# Mutating a minibinder against a metal-binding protein

The target is a metal-binding protein from Thermotogota.

Target sequence: MLFLFFGKKKKNLDRDPFYREKGALVVYIKCDRCGEVFRSHLRRGYDFIVDYDNPGVPYKIDKLYVGSKCPNRIHLVATFTSSYKPVSVSIEGGSFITKEEYEDAQKQ

Starting binder: NPLDAEDYYDMFEEDDEEFDEIMDMIFIGMMLIHNLIIKKLEKLAKKSKNKKKMKKKVKKIRKKLFMLMERYYLQLRRQLRQKLKQ

Folding the sequences together gives this model.
């Protein structure tokens, strides 16, 4: 309940949910309704949309995640600098989790 | 040699904030030049006898020029990172 009144997302400058791997950003997500977890690779040329009209924030992602266990839809939208640092991050229907939390959920 | 894998494509490697700010400023400058070039090409396309075909060509040029600029930017970023760490 209270998390809905304080907003579902933080300023992207304070917390970066993206893990940096060679050739990709990786994000770990948990469904707010059933707890199903997702690991998503975001690779240049495949997942980033270019905004030619915004040189300071040239990259955007717009991803939808639907799991195998429930009909909930998780919508992730984020924008980035040319250094792939997040400027804005919005997630609905799910929450970011750590890599460790994802791995723990997979062992069960 | 496996160290060749440290090549020009590590675009997601994290750097310090000051370096990122400098590189972001360089990217903005490159994009402004890119956008000026495309704007001039769009003006030429409007004066062309075959407007529709030239407009399509400019769209293709925009995409290709951006990809070349992006590749060069990433190579420059890596080279500067290496020199500043030495």
């Amino acid at each position: 309940m209270l998390f809905l009144f304080f907003g579902k997302k933080k300023k992207n400058l304070d917390r970066d949910p993206f893990y940096r791997e060679k050739g990709a950003l990786v994000v770990y997500i948990k469904c707010d309704r059933c707890g199903e977890v997702f690991r998503s690779h975001l690779r240049r040329g495949y997942d980033f949309i270019v905004d030619y009209d915004n040189p300071g924030v040239p990259y955007k992602i717009d991803k939808l995640y639907v799991g195998s266990k429930c009909p909930n839809r998780i919508h992730l939208v984020a924008t980035f600098t040319s250094s792939y640092k997040p400027v804005s991050v919005s997630i609905e229907g799910g929450s970011f989790i750590t890599k460790e939390e994802y791995e723990d959920a997979q062992k069960q | 040699n496996p160290l060749d894998a440290e090549d020009y494509y590590d675009m997601f490697e994290e750097d310090d904030e000051e370096f990122d700010e400098i590189m972001d400023m360089i990217f903005i400058g490159m994009m402004l030049i890119h956008n000026l070039i495309i704007k001039k090409l769009e003006k030429l396309a409007k004066k062309s006898k075959n407007k529709k075909k030239m407009k399509k060509k400019v769209k293709k040029i925009r995409k290709k020029l951006f990809m070349l600029m992006e590749r060069y930017y990433l190579q420059l970023r890596r080279q500067l990172r290496q020199k500043l760490k030495q």

Every structure and binding outcome described here is a computed prediction, not a measurement.

## Phenylalanine 27 to valine, phenylalanine 66 to tyrosine, glutamate 70 to proline

In the starting binder, the first template, Phe27 (helix 2) rests on target Pro58 and Ser82. From helix 3, Phe66 touches target Val50 and Tyr52, while Glu70 forms a salt bridge with target Arg44 and a hydrogen bond with Tyr59.

If these mutations are engineered into the binder, the target is predicted to find it a far looser partner. No reliable pose emerges. Proline probably disrupts helix 3, though its effect is not isolated.

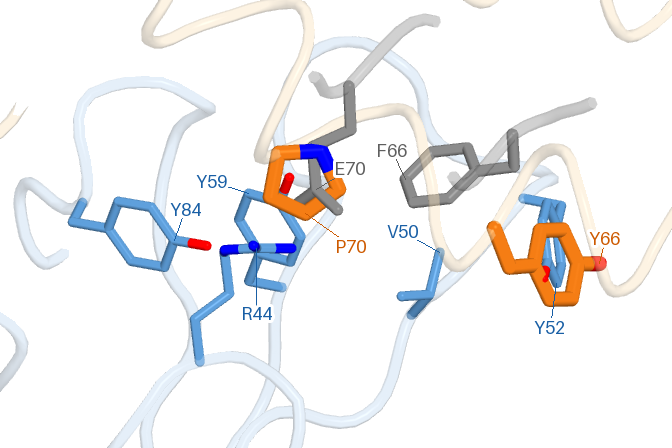
Phenylalanine 66 to tyrosine and glutamate 70 to proline, overlaid on the template pose, with old side chains gray, new ones orange and target Arg44, Val50, Tyr52 and Tyr59 blue. Throughout, dashed lines are the polar contacts of just the one model drawn; the description keeps to bonds found in a majority of the models.

## Phenylalanine 27 to tyrosine, methionine 31 to isoleucine, tyrosine 73 to leucine

Binder Phe27 meets target Pro58 and Ser82, Met31 (helix 2) covers target Tyr52 and Pro55, and Tyr73 (helix 3) hydrogen-bonds to target Ser82.

Computed scoring places this variant far below the template. Its placement is uncertain, so contacts offer no explanation, although leucine cannot supply the tyrosine's hydrogen bond.

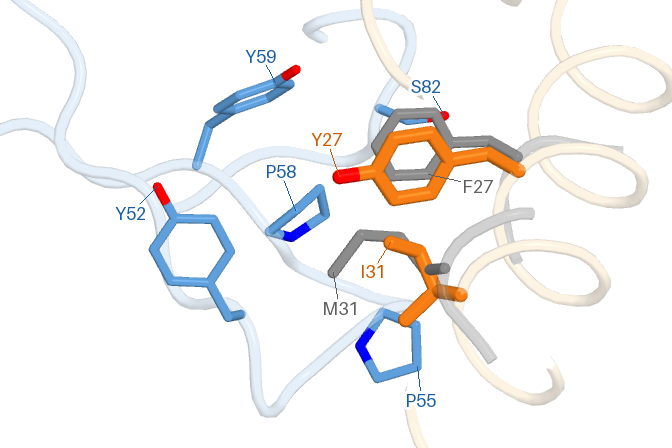
Phenylalanine 27 to tyrosine and methionine 31 to isoleucine, with target Tyr52, Pro55 and Pro58.

## Phenylalanine 12 to alanine, aspartate 20 to serine, arginine 62 to proline

Phe12, in a binder loop, nestles among target Gly23, Ala24, Leu25, Arg44 and Tyr84. Asp20 (helix 2) touches target Ser83 and pairs with Lys85, and Arg62 (helix 3) leans on target Tyr52.

Here predicted binding is greatly diminished. Ala12 lies against target Glu21, bonding backbone to backbone, and neighboring loop residues find new contacts. Ser20 and Pro62 only graze their former partners. Losing the ring may displace the loop, and proline may strain the helix.

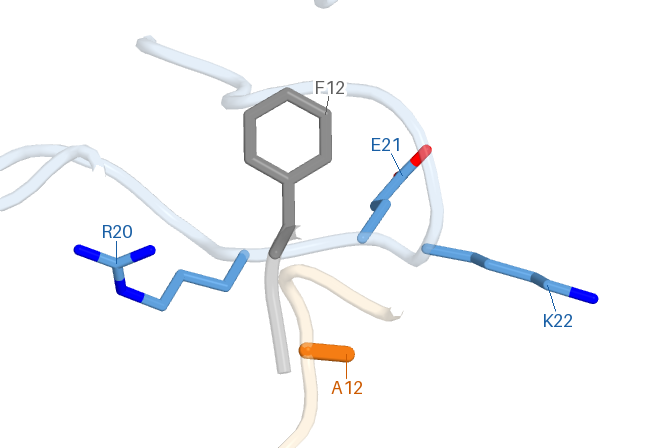
Phenylalanine 12 to alanine near target Arg20, Glu21 and Lys22, with the template overlaid on the new pose.

## Glutamate 14 to methionine, phenylalanine 66 to leucine, leucine 74 to phenylalanine

The binder's loop residue Glu14 forms salt bridges with target Arg20 and Lys85. In helix 3, Phe66 touches target Val50 and Tyr52, and Leu74 touches target Arg44.

Carrying these mutations, the binder is expected to attach much less firmly. Met14 has no lasting contact, Leu66 keeps only target Tyr52, and Phe74 scarcely reaches the target. New contacts elsewhere apparently cannot offset the lost charge pairing and packing.

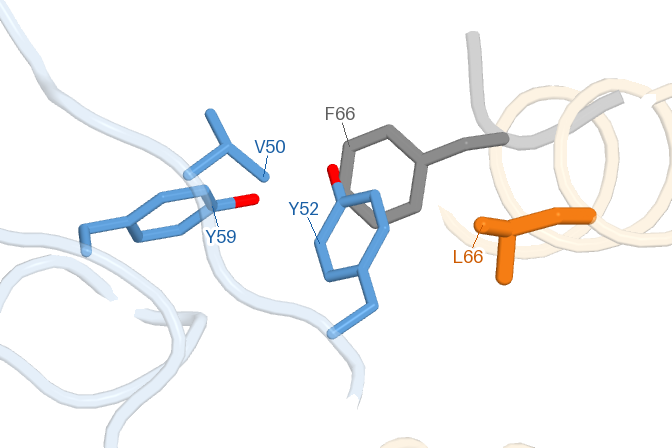
Phenylalanine 66 to leucine, with target Val50, Tyr52 and Tyr59.

## Methionine 31 to leucine, leucine 32 to methionine, tyrosine 73 to phenylalanine

Binder Met31 covers target Tyr52 and Pro55, its neighbor Leu32 brushes that proline, and Tyr73 bonds to target Ser82.

Following these mutations, the target is predicted to be bound worse than by the template. Leu31 and Met32 preserve the old contacts, but Phe73 only skims target Ser82, and binder Met11 leaves target Tyr84. The missing hydroxyl is a plausible cause.

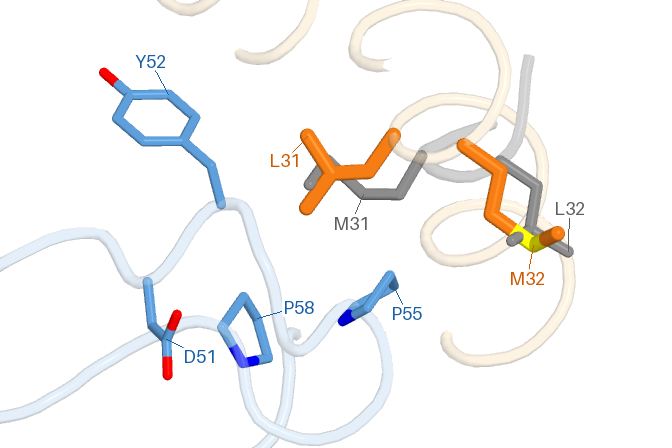
Methionine 31 to leucine and leucine 32 to methionine, with target Tyr52 and Pro55.

## Phenylalanine 12 to serine, methionine 31 to phenylalanine, glutamate 70 to methionine

Binder Phe12 fills the patch around target Leu25, Met31 covers target Tyr52 and Pro55, and Glu70 engages target Arg44 and Tyr59.

If these mutations are introduced, the target is expected to find a much looser partner. Phe31 retains its partners, but Ser12 bonds to the backbone of target Glu21, as alanine does, and Met70 merely grazes target Tyr59. The lost ring and carboxylate may both contribute.

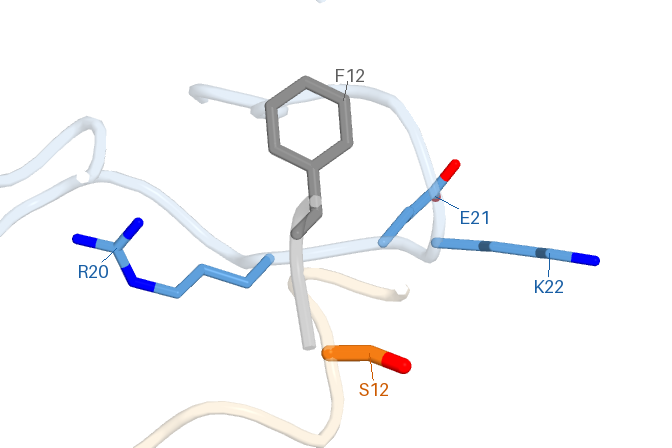
Phenylalanine 12 to serine near target Arg20, Glu21 and Lys22, with the template overlaid on the new pose.

## Glutamate 6 to aspartate, methionine 11 to isoleucine, methionine 31 to leucine

Binder Glu6 (helix 1) has no stable target contact. Met11, in the loop, touches target Arg44 and Tyr84, and Met31 touches target Tyr52 and Pro55.

Computed scoring places this variant above the template, which it replaces. Asp6 stays free, Ile11 keeps target Tyr84, and Leu31 keeps both partners. Binder Asp10 gains target Lys22 and the Gly23 backbone, and Leu32 settles on target Pro55, although Glu70 loses its salt bridge. Less flexible side chains may seat the loop and helix better, but no single mutation can be credited.

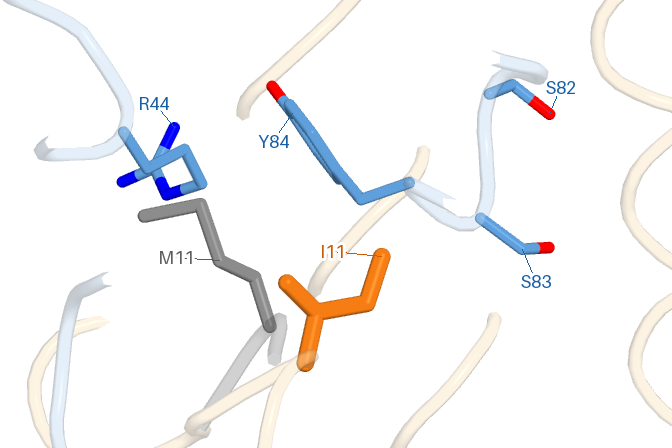
Methionine 11 to isoleucine, with target Arg44, Ser83 and Tyr84.

## Aspartate 24 to tyrosine, leucine 31 to valine, leucine 74 to lysine

Binder Asp24 (helix 2) hydrogen-bonds to target Ser82 and Ser83, including the latter's backbone. Leu31 lies on target Tyr52 and Pro55, and Leu74 on target Arg44.

Here modelled binding is sharply diminished, and no dependable pose remains. Tyrosine probably cannot reproduce the compact carboxylate's bonds, and lysine may repel the target's arginine.

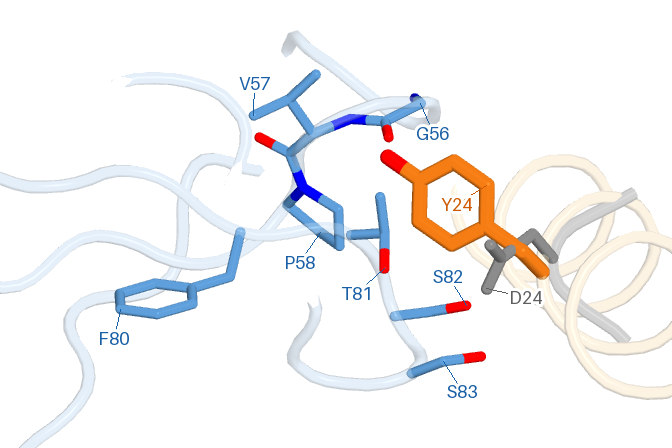
Aspartate 24 to tyrosine, overlaid on the template pose, with target Pro58, Ser82 and Ser83.

## Aspartate 20 to asparagine, histidine 34 to leucine, glutamine 82 to glutamate

In binder helix 2, Asp20 touches target Ser83 and pairs with Lys85, while His34 touches target Tyr52. Gln82 (helix 3) has no regular contact.

Carrying these mutations, the binder is predicted to attach more firmly, and it becomes the template. Asn20 trades the salt bridge for a backbone hydrogen bond to target Ser83, and neither Leu34 nor Glu82 holds the target. The backbone of binder Glu14 now bonds to target Lys85, and Arg77 presses against target Ser83. A closer fit along this target loop may explain the gain, which belongs to the mutations jointly.

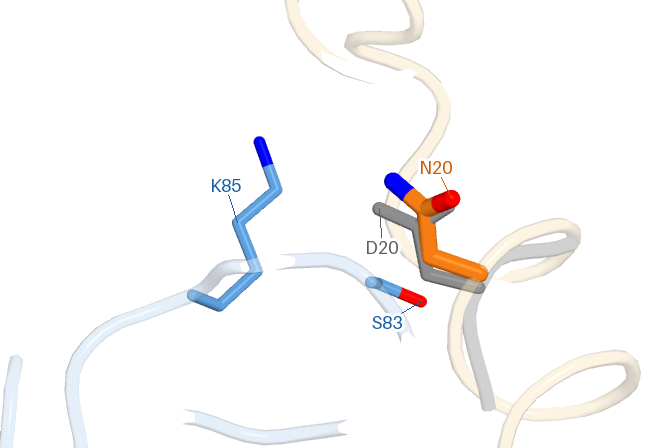
Aspartate 20 to asparagine, with target Ser83 and Lys85.

## Aspartate 10 to tryptophan, aspartate 24 to tyrosine, phenylalanine 27 to histidine

The binder's loop residue Asp10 engages target Lys22 and Gly23, Asp24 bonds to target Ser82 and Ser83, and Phe27 rests on target Pro58 and Ser82.

Following these mutations, the target is expected to be bound far worse than by the template. The pose is unresolved. Bulky rings replacing both aspartates could crowd the interface and remove hydrogen bonds.

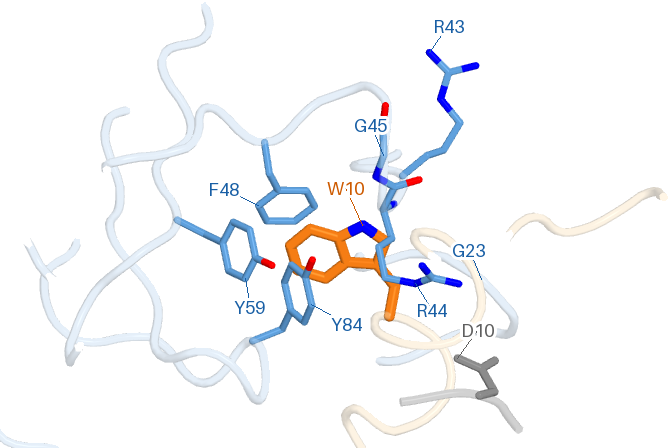
Aspartate 10 to tryptophan, overlaid on the template pose, with target Gly23, Arg44 and Tyr84.

## Asparagine 1 to methionine, aspartate 10 to glutamate, phenylalanine 27 to serine

The binder's terminal Asn1 has no fixed partner, Asp10 meets target Lys22 and Gly23, and Phe27 covers target Pro58 and Ser82.

If these mutations are built in, the target is predicted to find a far looser partner. No trustworthy pose results. The likeliest cause is that small, polar serine cannot replace a ring against proline.

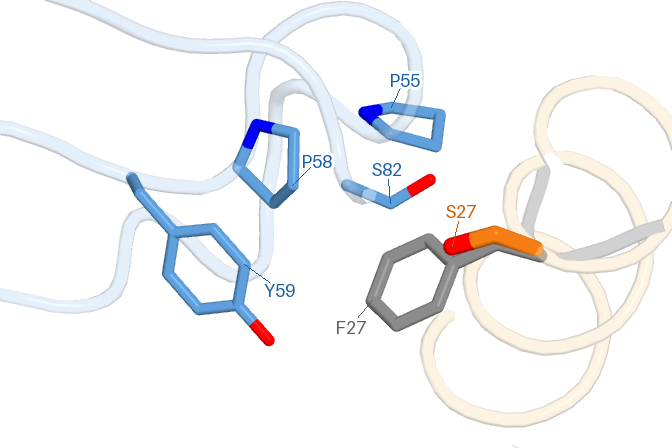
Phenylalanine 27 to serine, with target Pro55, Pro58 and Ser82.

## Phenylalanine 12 to isoleucine, glutamate 14 to lysine, leucine 74 to tyrosine

Binder Phe12 occupies the patch around target Leu25, now including Phe48. The Glu14 backbone bonds to target Lys85, and Leu74 touches target Arg44.

Computed scoring places this variant below the template. Ile12 keeps most of the patch and bonds to the backbone of target Glu21, but misses Phe48. Lys14 disengages, while Tyr74 gains hydrogen bonds to target Tyr59 and the Ser82 backbone. Binder Asp10 also loses its bond, so a less well seated loop may outweigh those gains.

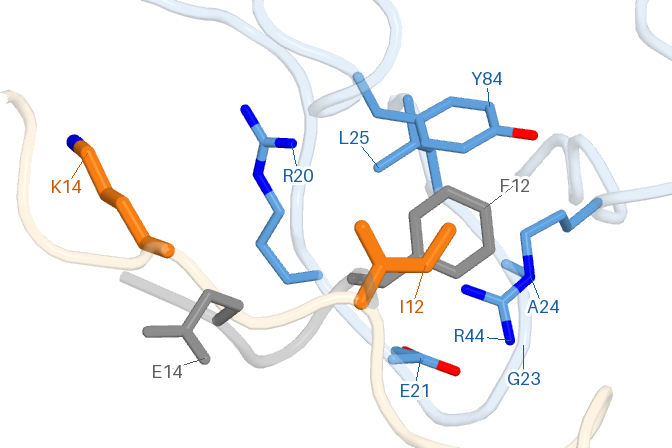
Phenylalanine 12 to isoleucine and glutamate 14 to lysine, with target Arg20, Glu21, Leu25 and Tyr84.

## Glutamate 14 to aspartate, asparagine 20 to arginine, leucine 31 to valine

Binder Glu14 and Asn20 bond to target Lys85 and Ser83 respectively, and Leu31 spans target Tyr52 and Pro55.

Here predicted binding is severely diminished. Asp14 loses contact, Val31 reaches only the proline, and the new arginine approaches the target's own Arg20. Charge repulsion and reduced packing probably combine.

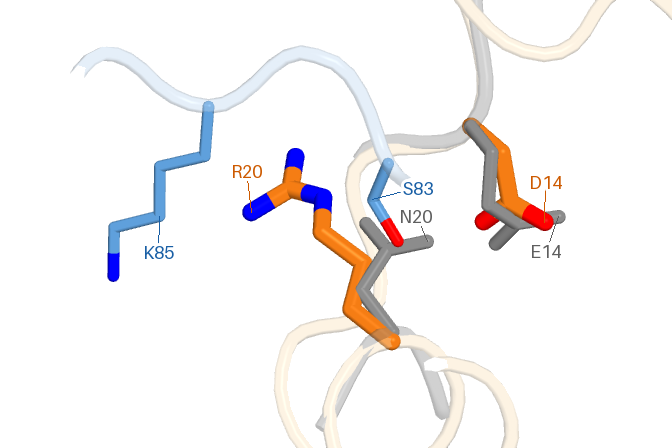
Asparagine 20 to arginine and glutamate 14 to aspartate, with target Ser83 and Lys85.

## Asparagine 20 to serine, glutamate 70 to methionine, arginine 77 to leucine

Binder Asn20 and, from helix 3, Arg77 both bond to target Ser83, while Glu70 bonds to target Tyr59.

Carrying these mutations, the binder is expected to attach far less firmly. It adopts no clear pose, perhaps because nonpolar side chains cannot maintain those hydrogen bonds from helix 3.

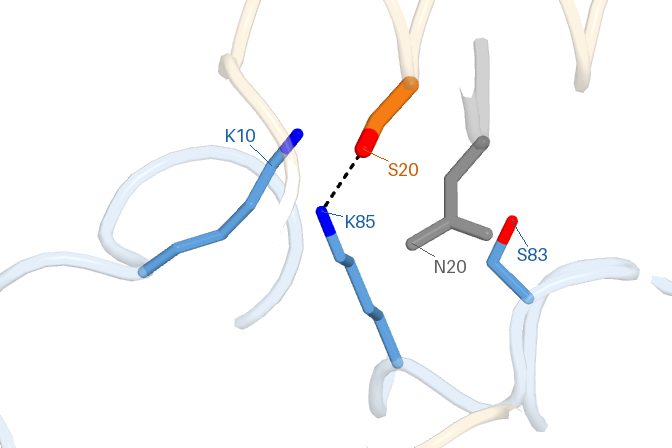
Asparagine 20 to serine, with target Ser83 and Lys85.

## Arginine 62 to tyrosine, leucine 74 to phenylalanine, arginine 77 to glutamine

Along binder helix 3, Arg62 touches target Tyr52 and pairs with Asp53, Leu74 meets target Arg44, and Arg77 bonds to target Ser83.

Following these mutations, the target is predicted to be bound much worse than by the template. The new contacts cannot be assigned, but losing the arginines' reach and charge may matter.

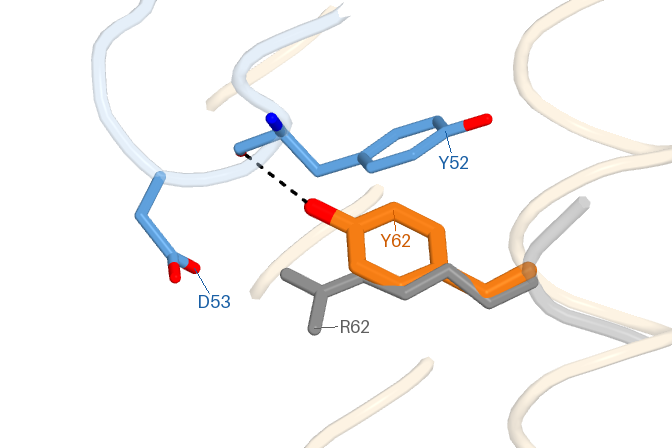
Arginine 62 to tyrosine, with target Tyr52 and Asp53.

## Leucine 3 to valine, phenylalanine 27 to leucine, leucine 32 to phenylalanine

Leu3, near the binder's amino terminus, makes no persistent contact. Phe27 covers target Pro58 and Ser82, and Leu32 touches target Pro55.

If these mutations are made, the target is expected to find a much looser partner. No credible pose appears. Hydrophobicity alone may be insufficient at binder position 27, though the larger Phe32 could also interfere.

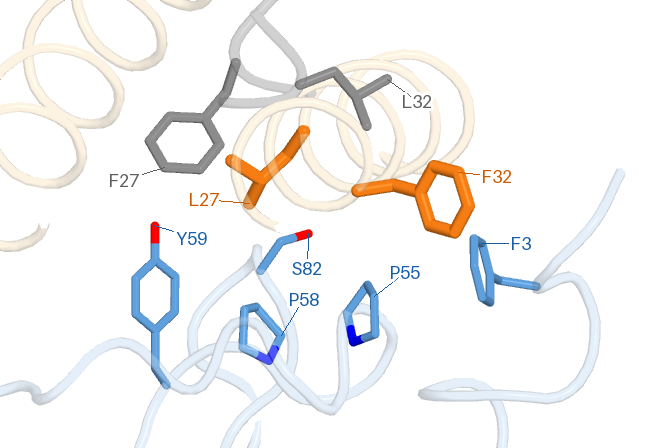
Phenylalanine 27 to leucine and leucine 32 to phenylalanine, with target Pro55, Pro58 and Ser82.

## Asparagine 1 to serine, asparagine 20 to glutamate, tyrosine 73 to glutamine

Binder Asn1 is unengaged, Asn20 bonds to target Ser83, and Tyr73 both bonds to and lies against target Ser82.

Computed scoring places this variant far below the template. Ser1 remains free, Glu20 bonds to target Ser83 and touches Lys85, and Gln73 keeps the hydrogen bond without the packing. Target Ser83 loses its backbone bond to binder Asp24 and its packing with Arg77, suggesting that this loop needs a precise fit as well as polar partners.

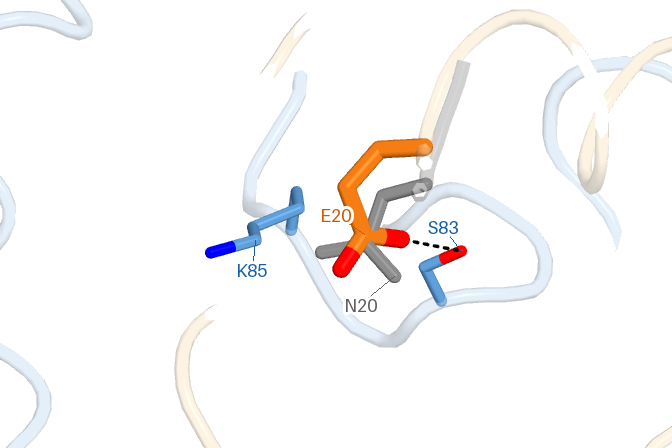
Asparagine 20 to glutamate, with target Ser83 and Lys85.

## The final design and the target's preferences

The best predicted binder carries glutamate 6 to aspartate, methionine 11 to isoleucine, aspartate 20 to asparagine, methionine 31 to leucine, histidine 34 to leucine and glutamine 82 to glutamate. It ranks above the starting design, and its interface is modelled with confidence.

Final sequence: NPLDADDYYDIFEEDDEEFNEIMDMIFIGMLLILNLIIKKLEKLAKKSKNKKKMKKKVKKIRKKLFMLMERYYLQLRRQLREKLKQ

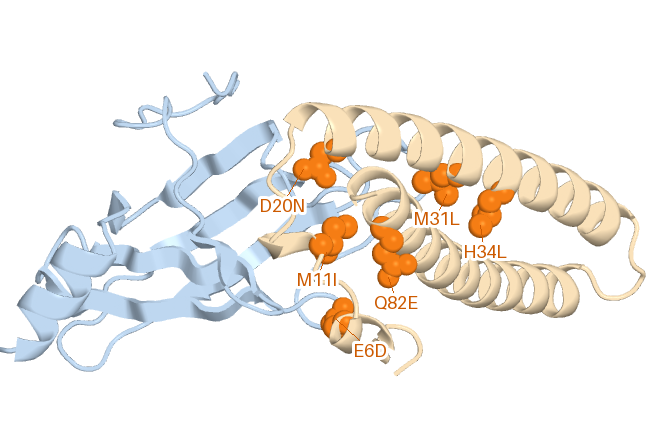
The final complex, with the target pale blue, the binder pale orange and side chains that differ from the start as orange spheres.

Because the mutations come in groups, preferences at single positions are inferences. Around target Ser82 and Ser83, the predictions favor a close hydrogen-bonding network from binder Asn20, Asp24, Tyr73 and Arg77. Nearby, Glu14 bonds to target Lys85 and Glu70 to target Tyr59.

Across the target surface from Val50 to Pro58, they favor nonpolar packing by binder Phe27, Ile28, Leu31, Leu32 and Phe66, edged by polar contacts from Asn35 and Arg62. Every variant replacing Phe27 lacks a reliable pose. In the binder loop, they favor aromatic Phe12 against target Leu25, Phe48 and Tyr84, supported by Asp10 and Ile11. Leucine remains the preferred choice at binder position 74, against target Arg44.

The predictions disfavor proline within helix 3, small side chains at binder position 12, valine at 31, a bulky ring at 24, nonpolar replacements at 70, 73 or 77, and positive charge at 14, 20 or 74, near the target's basic residues.